The nanobody covered a largely helical surface of a PadR family transcriptional regulator from Erysipelotrichaceae, along with part of the basic loop at its N-terminus. All structures and binding outcomes described here came from prediction, and none from measurement.

Target sequence (possibly a single domain): MRKRTDFFRIEMLALKLLQAGDQYGYEISQEIAKRTENFFRIREGILYPVLYRLEDNGYISSEKKNTSVRQVKVYYHLEDKGREYLESLYDYYRKSVDCIDRFMEIDRKKGA

Starting nanobody: EVQLVESGGGLVQAGGSLRLSCVASGINIGSDMMAWYRQPPGNERDWVATIDEGRGYYADSVKGRFTVSRDNAKNTLYLQMNSLEPEDTATYYCWDVDNDIWGQGTLVTVSS

Modelled complex:
Amino acid sequence: MRKRTDFFRIEMLALKLLQAGDQYGYEISQEIAKRTENFFRIREGILYPVLYRLEDNGYISSEKKNTSVRQVKVYYHLEDKGREYLESLYDYYRKSVDCIDRFMEIDRKKGA
Amino acid sequence: EVQLVESGGGLVQAGGSLRLSCVASGINIGSDMMAWYRQPPGNERDWVATIDEGRGYYADSVKGRFTVSRDNAKNTLYLQMNSLEPEDTATYYCWDVDNDIWGQGTLVTVSS
């Protein structure tokens, strides 16, 4: 059984986008695809549960806004606690990448 | 060899209810992140609901009307749909997020 996104946490990308400013959930999904040149396309069924959990933990907050007649969208804001969490996620990601890179260099040195 | 098979779709009057089933074979879905999507005629697939770690998450358009659940003894995912509206007309698909497996879909038509 293969897990999706084992290499990094989706929270890291979502929080990074919110660091630049408040966004709608739809915009987060689109911007992740755009900035990764469609390498990561995070479906709503995965993204929205992530946003719910981030809010439950106090890392982000949300507000429903009327953006047009009879249209309500959920707008997200990064909280200070979430900024700290983003830093820890990125630190862990960097450590993981460094460890893997060292491991792979050992394998490459053994030859071709 | 691994399959998800949806059933329970059909024609229903507005205000009515339906319960969709998604039976898995070849895998055990008991701990998997599972989702329901729907594709209205001539449109893209839209997220409906996700179940993960016993908690359900819902798109705003269905919140309060639809309930996602599972029965591990039957290896089955469910979508209970109440207060159906013509806008709920679509082909409904179940998705095992962890295994990246989709069912073939079941058609729901809601008449006014």

Residues are numbered sequentially along each chain, without an antibody numbering scheme. At the start, the binder's framework residues Tyr37, Trp47, Trp95's neighbour Trp102 and CDR3 Trp95 itself lay against the target stretch from Arg43 to Tyr48, while CDR2 reached target Pro49, Tyr52, Arg53 and Asp56. Every replacement was made in the current lead, initially this starting binder, and judged against it.

## Trial 1: CDR2 and CDR3

In Thr50Asn + Asp100Asn, binder Thr50 had hydrogen-bonded to the backbone of target Gly45 and rested on Pro49, while Asp100 had no lasting partner. The pair likely lost heavily on predicted binding. No reliable pose emerged. Asparagine may have fitted poorly in place of the compact threonine, but the replacements could not be separated.

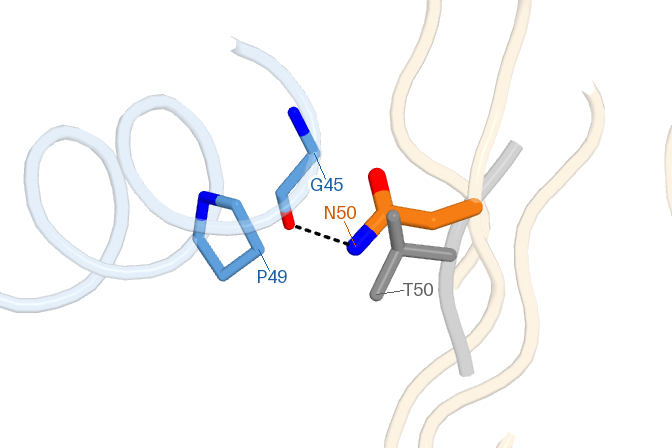
Thr50Asn is shown near target Gly45 and Pro49, with the old side chain gray, the new one orange and target residues blue. These views use one predicted model apiece and draw its polar contacts as dashes; the text counts only contacts that most of the models share.

## Trial 2: CDR2 and CDR3

The binder was altered by Tyr57Arg + Asp100Asn. Its Tyr57 had lain against target Pro49 and Tyr52, and Asp100 had made no stable contact. Its modelled grip loosened greatly, and its placement became uncertain. A charged chain plausibly made a poor substitute for a ring against these cyclic side chains, although Asp100Asn, shared with trial 1, was also suspect.

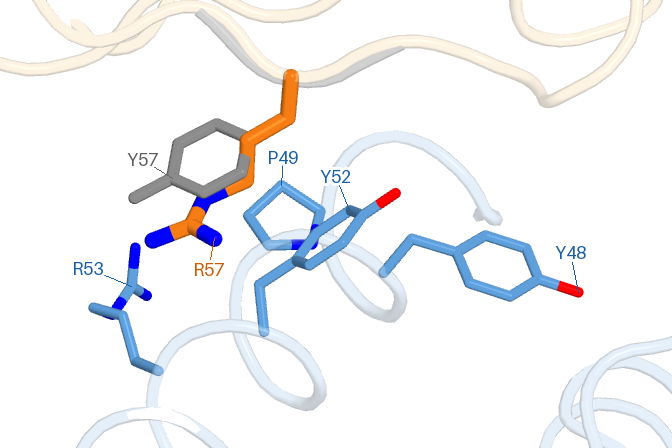
Tyr57Arg, overlaid on the earlier pose, is shown with target Tyr48, Pro49, Tyr52 and Arg53.

## Trial 3: CDR2 and CDR3

Arg55Tyr + Asp98Lys changed an arginine salt-bridged to target Asp56 and an aspartate that grazed target Arg2, Lys3 and Arg4. The resulting binder was predicted to grip far less firmly and could not be placed with confidence. Both the lost ion pair and a positive charge facing a basic loop may have contributed.

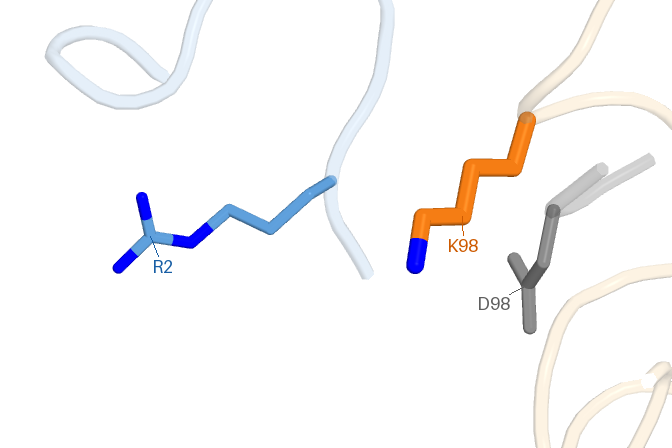
Asp98Lys is shown beside target Arg2.

## Trial 4: CDR1 and CDR2

Met33Ala + Asp52Tyr replaced a methionine lying on target Ile46 and Pro49 and an aspartate paired with target Arg53. The combination seemed to help predicted binding and became the current lead.

The pose shifted. Binder Tyr52 settled against target Phe7, Ala33 only brushed Thr5 and Ile46, and Asp98 gained hydrogen bonds to the backbone and side chain of Thr5. Binder Trp47 reached Pro49, while Tyr37 left Arg43 and Trp95 left Ile46. The smaller residue and the new ring may together have allowed a closer fit to the target's N-terminal segment.

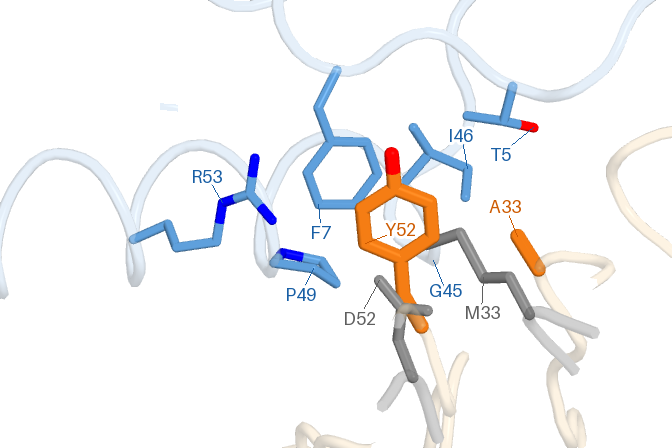
Asp52Tyr and Met33Ala are shown with target Thr5, Phe7, Ile46, Pro49 and Arg53.

## Trial 5: CDR1 and CDR2

Ser31Glu + Tyr52His + Arg55Thr + Tyr57Asn altered the binder's hydrogen-bond partner for target Arg4, its ring on Phe7, its salt bridge to Asp56 and its ring on Pro49 and Tyr52. Contact with the target was expected to weaken sharply. No dependable pose remained, perhaps because so much of the CDR2 surface changed at once.

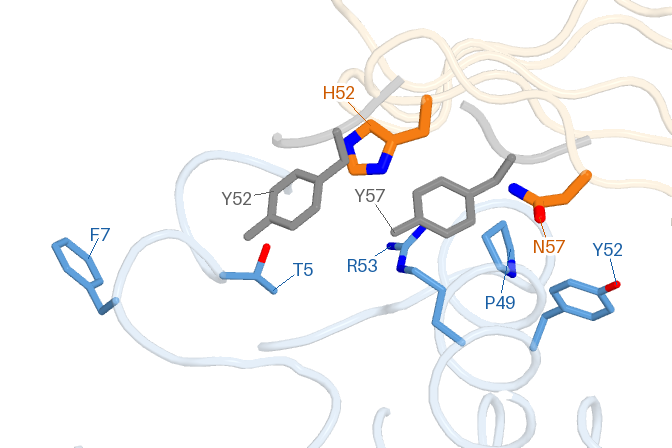
Tyr57Asn and Tyr52His are shown with target Thr5, Phe7, Pro49, Tyr52 and Arg53.

## Trial 6: CDR2 and CDR3

Tyr52Phe + Asp100Ser removed the hydroxyl from the ring on target Phe7 and the charge from a residue without a steady partner. Against the current lead, it likely lost by a wide predicted margin, and the pose was unresolved. The known contacts did not explain so large an effect.

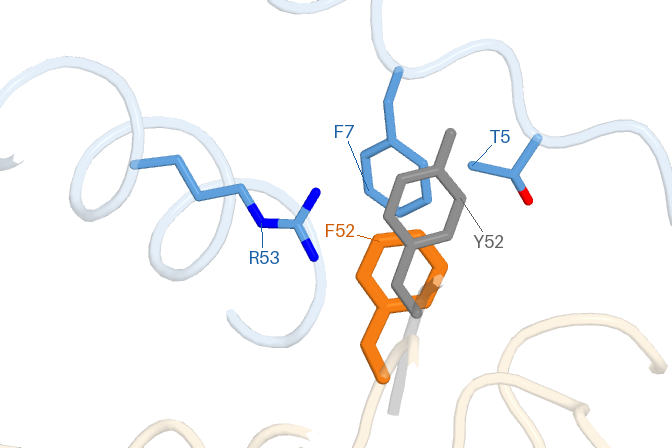
Tyr52Phe is shown with target Thr5, Phe7 and Arg53.

## Trial 7: CDR1 and CDR3

The binder next received Ser31Gly + Asn99Glu. Ser31 had hydrogen-bonded to target Arg4 through both backbone and side chain, and Asn99 had skimmed Arg2. The modelled grip tightened, and this variant became the current lead.

Gly31 kept the backbone bond, Glu99 lay along target Arg2 and formed a salt bridge with it, and binder Asp98 came to rest on Lys3. Added negative charge plausibly suited the basic loop, though neither replacement was tested alone.

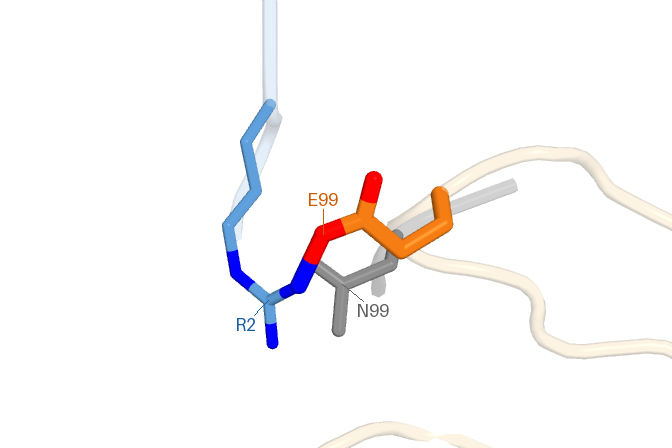
Asn99Glu is shown beside target Arg2.

## Trial 8: CDR1 and CDR2

Before Ala33Ser + Tyr52Phe, binder Ala33 sat against target Thr5, and binder Tyr52 both touched Phe7 and hydrogen-bonded to its backbone. The new binder was computed to hold much less firmly.

Phe52 touched target Phe7 and Arg53 without the hydrogen bond, and Ser33 only grazed Ile46. Binder Gly31 and Asp32 lost their bonds to Arg4, and Tyr57 left Phe7. Together with trial 6, this suggested that the tyrosine hydroxyl helped position the target's N-terminal segment.

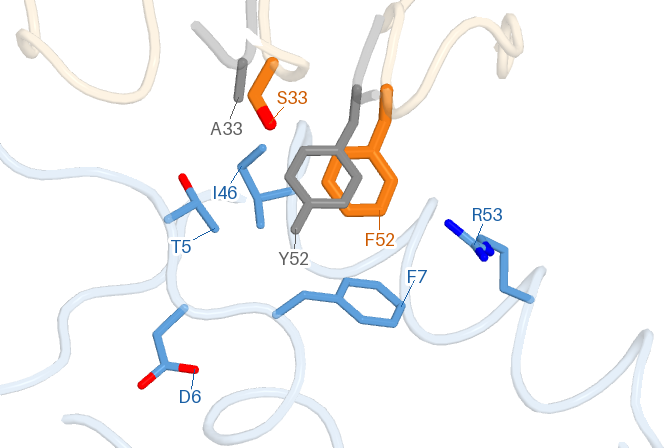
Tyr52Phe and Ala33Ser are shown with target Thr5, Asp6, Phe7, Ile46 and Arg53.

## Trial 9: All three CDRs

Gly31Ser + Tyr57Phe + Val97Ala + Glu99Asn reversed trial 7, changing the residues bonded to target Arg4 and Arg2. It also trimmed the ring on target Phe7 and Pro49 and the valine on Ile46. The set appeared to help predicted binding and became the current lead.

Phe57 kept those partners and added target Tyr52, while Ala97 still touched Ile46. Ser31 and Asn99 made only glancing contacts, but binder Trp95 reached Gly45 and Asp100 paired with Arg43. Because the reversions restored the trial 4 sequence elsewhere, the gain pointed to Phe57, Ala97 or both, perhaps through snugger nonpolar packing.

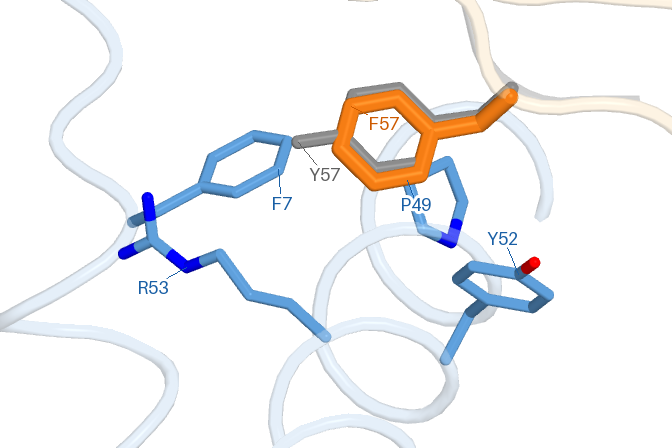
Tyr57Phe is shown with target Phe7, Pro49, Tyr52 and Arg53.

## Trial 10: CDR1 and CDR3

Asp32Gln + Ala97Asn replaced an aspartate salt-bridged to target Arg2 and Arg4 and the alanine on Ile46. Modelled contact with the target weakened greatly.

Gln32 merely brushed target Met1, while Asn97 stayed on Ile46. Binder Ala33 and Tyr52 left Thr5, and the hydrogen bond to Phe7 disappeared. Losing the charge probably released the basic loop, and an amide may have been ill suited to the isoleucine.

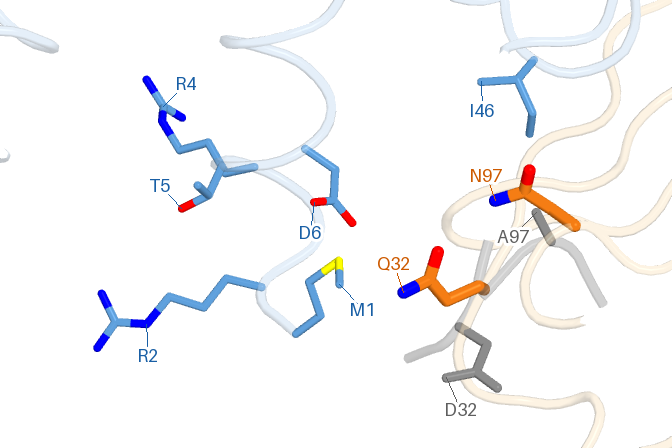
Ala97Asn and Asp32Gln are shown with target Arg2, Arg4, Thr5 and Ile46.

## Trial 11: CDR1 and CDR3

Asp32Gln + Trp95Asn changed the same aspartate along with a tryptophan spanning target Arg43, Gly45 and Ile46. The pair likely lost by a large margin on predicted binding.

Neither new residue held a contact. Binder Ala33 and Tyr52 again left target Thr5, and Tyr37 no longer lay against Gly45. Asparagine was presumably too small to cover the surface beneath the indole.

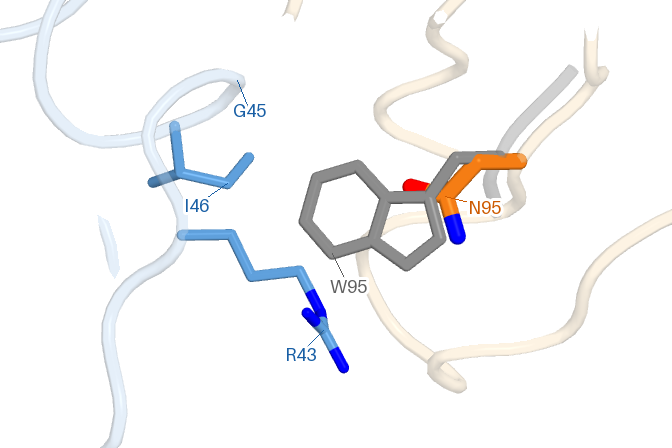
Trp95Asn is shown with target Arg43, Gly45 and Ile46.

## Trial 12: All three CDRs

The binder was altered by Asp32Asn + Arg55Tyr + Phe57Glu + Ala97Ile. The old residues had engaged, in order, the target's Arg2 and Arg4, its Asp56, its Phe7, Pro49 and Tyr52, and its Ile46. The predicted grip loosened drastically, leaving no trustworthy pose. Lost ion pairs and a carboxylate on a nonpolar patch were both plausible causes.

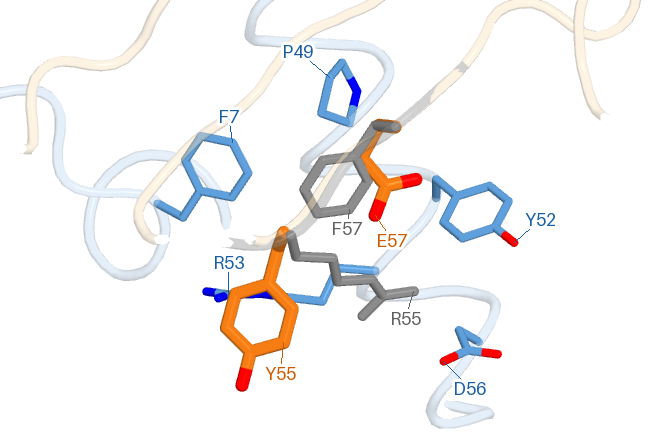
Phe57Glu and Arg55Tyr, overlaid on the earlier pose, are shown with target Phe7, Pro49, Tyr52, Arg53 and Asp56.

## Trial 13: CDR1 and CDR3

In Asn28Gln + Asp98Tyr, binder Asn28 had only grazed target Arg2. Asp98 had lain along Lys3 and Arg4, bonding to the Lys3 backbone, pairing with Arg4 and hydrogen-bonding to Thr5. The variant was predicted to grip less firmly.

Gln28 found no partner, and Tyr98 lay across target Arg2, Lys3 and Arg4 without those polar bonds. Binder Asp32 took over the hydrogen bonds to Thr5 but lost Arg2. This partial compensation may have limited the decline.

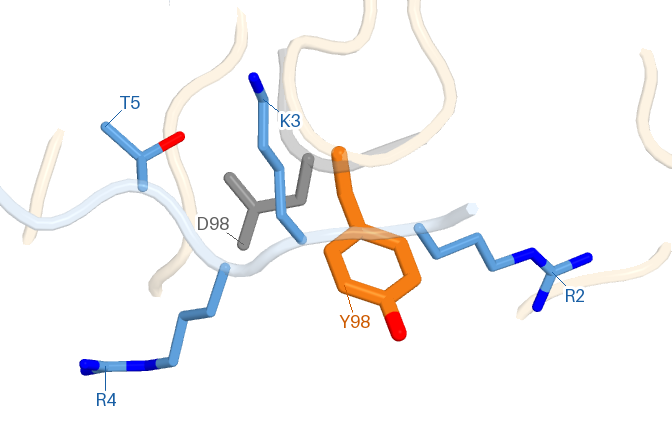
Asp98Tyr is shown with target Arg2, Lys3, Arg4 and Thr5.

## Trial 14: All three CDRs

Ser31Gly + Asp32Asn + Tyr52Val + Asp98Phe replaced a serine skimming target Arg4, both aspartates holding the basic loop, and the tyrosine on Thr5 and Phe7. The set seemed to hurt predicted binding severely.

Asn32 and Val52 had no lasting contacts, Gly31 grazed target Arg2, and Phe98 touched only Lys3. Unlike in trial 13, no carboxylate remained at position 32 to compensate, which may have deepened the loss.

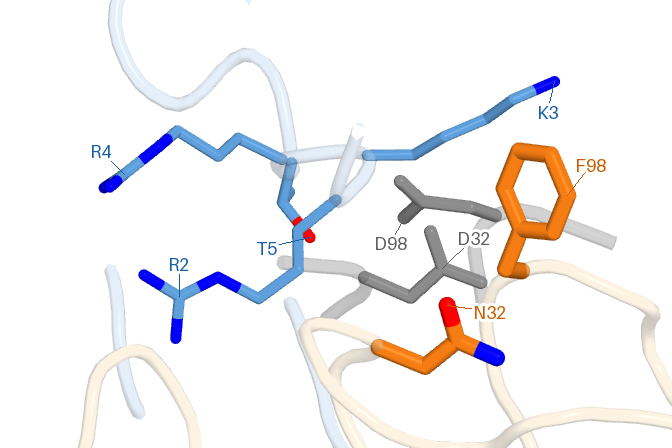
Asp98Phe and Asp32Asn are shown with target Arg2, Lys3, Arg4 and Thr5.

## Trial 15: All three CDRs

Ala33Ile + Tyr52Gly + Arg55Tyr + Asn99Asp changed the residues on target Thr5 and Phe7, the partner of Asp56 and a light contact with Arg2. The modelled association became far weaker.

Ile33 reached target Phe7 and Ile46, but Gly52 and Asp99 held nothing, Tyr55 only brushed Arg53, and binder Phe57 left Phe7. Extra bulk at position 33 apparently could not make up for the missing ring and salt bridge.

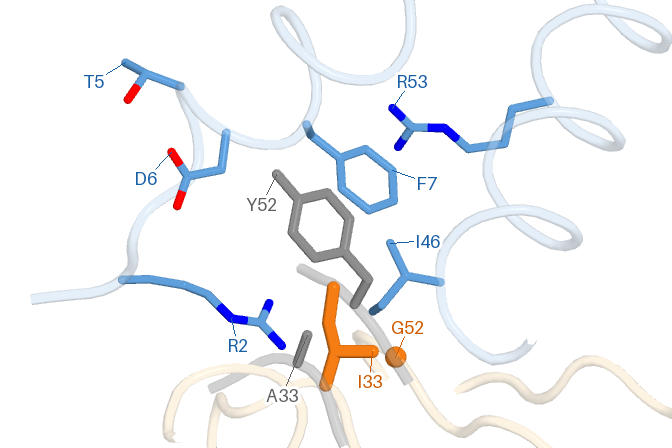
Ala33Ile and Tyr52Gly are shown with target Thr5, Phe7, Ile46 and Arg53.

## Trial 16: CDR2 and CDR3

Tyr52Thr + Asn99Lys replaced the tyrosine on target Thr5 and Phe7 and the asparagine near Arg2. Against the current lead, it likely lost heavily on predicted binding.

Thr52 grazed target Pro49 and Arg53, and Lys99 grazed Met1. Binder Asp32, Ala33 and Phe57 lost Arg2, Thr5 and Phe7, respectively. Threonine's hydroxyl probably could not reach as far as tyrosine's, and lysine may have repelled the basic loop.

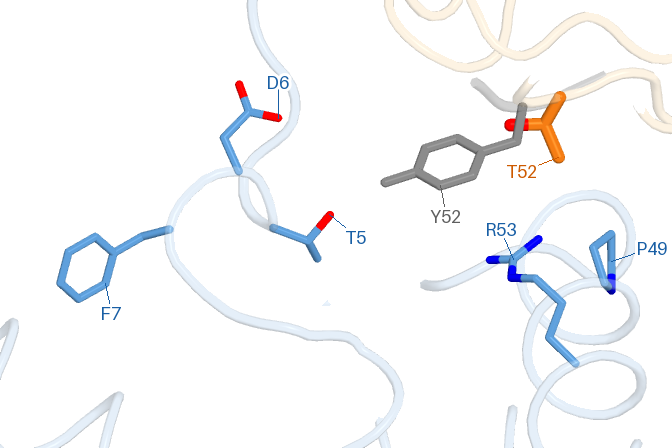
Tyr52Thr is shown with target Thr5, Phe7, Pro49 and Arg53.

## Trial 17: CDR3

The binder received Trp95Glu + Asp98Glu, changing the ring over target Arg43, Gly45 and Ile46 and the aspartate bonded along Lys3 to Thr5. Its computed grip loosened greatly.

Glu95 paired with target Arg43 but gave up the packing, and Glu98 kept only a hydrogen bond to the Thr5 backbone. Binder Asp100 took Arg2 from Asp32. Suitable charge was apparently insufficient without suitable shape and length.

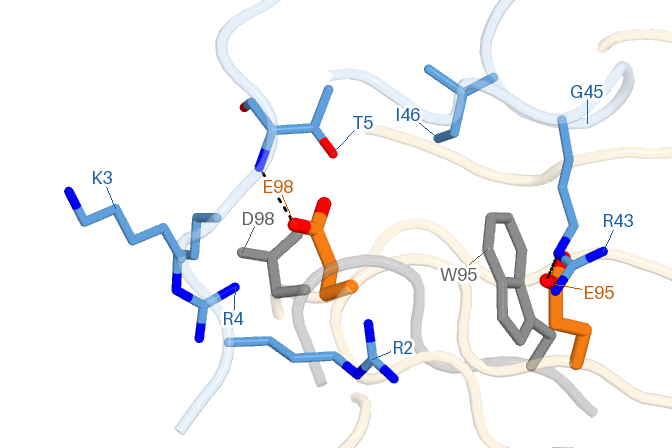
Asp98Glu and Trp95Glu are shown with target Arg4, Thr5, Arg43, Gly45 and Ile46.

## The resulting design

The best design came from trial 9 and differed from the start by Met33Ala + Asp52Tyr + Tyr57Phe + Val97Ala. Its predicted binding was far better than the starting binder's, and its interface was modelled with confidence.

Final nanobody: EVQLVESGGGLVQAGGSLRLSCVASGINIGSDAMAWYRQPPGNERDWVATIYEGRGFYADSVKGRFTVSRDNAKNTLYLQMNSLEPEDTATYYCWDADNDIWGQGTLVTVSS

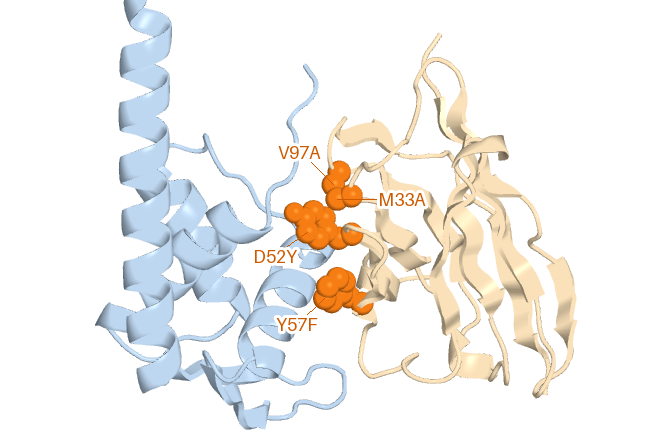
The whole final complex is shown with the target pale blue, the binder pale orange and the side chains that differ from the start as orange spheres.

## What the predictions favored

Because replacements always came in groups, individual preferences remained inferences. The predictions favored short acidic side chains, binder Asp32 and Asp98, against the target's Arg2 to Thr5 loop. They favored tyrosine at binder position 52, offering a ring to target Phe7 and a hydrogen bond to its backbone, and an aromatic residue at 57 against target Phe7, Pro49 and Tyr52. Alanine suited positions 33 and 97, beside target Thr5 and Ile46, while positions 31 and 99 accepted more than one residue.

Along target Arg43 to Pro49, the favored surface combined binder Trp95 and Thr50 with the untested framework aromatics Tyr37, Trp47 and Trp102. Binder Arg55, Asp100 and the untested Asp60 supplied salt bridges to target Asp56, Arg43 and Lys64, respectively.

The predictions disfavored variants that removed the charge at binder positions 32, 55, 98 or 100, lengthened Asp98, or placed lysine near the basic loop. They also disfavored every tested substitute for binder Tyr52, even phenylalanine, and nonaromatic polar or charged residues at 57 and 95.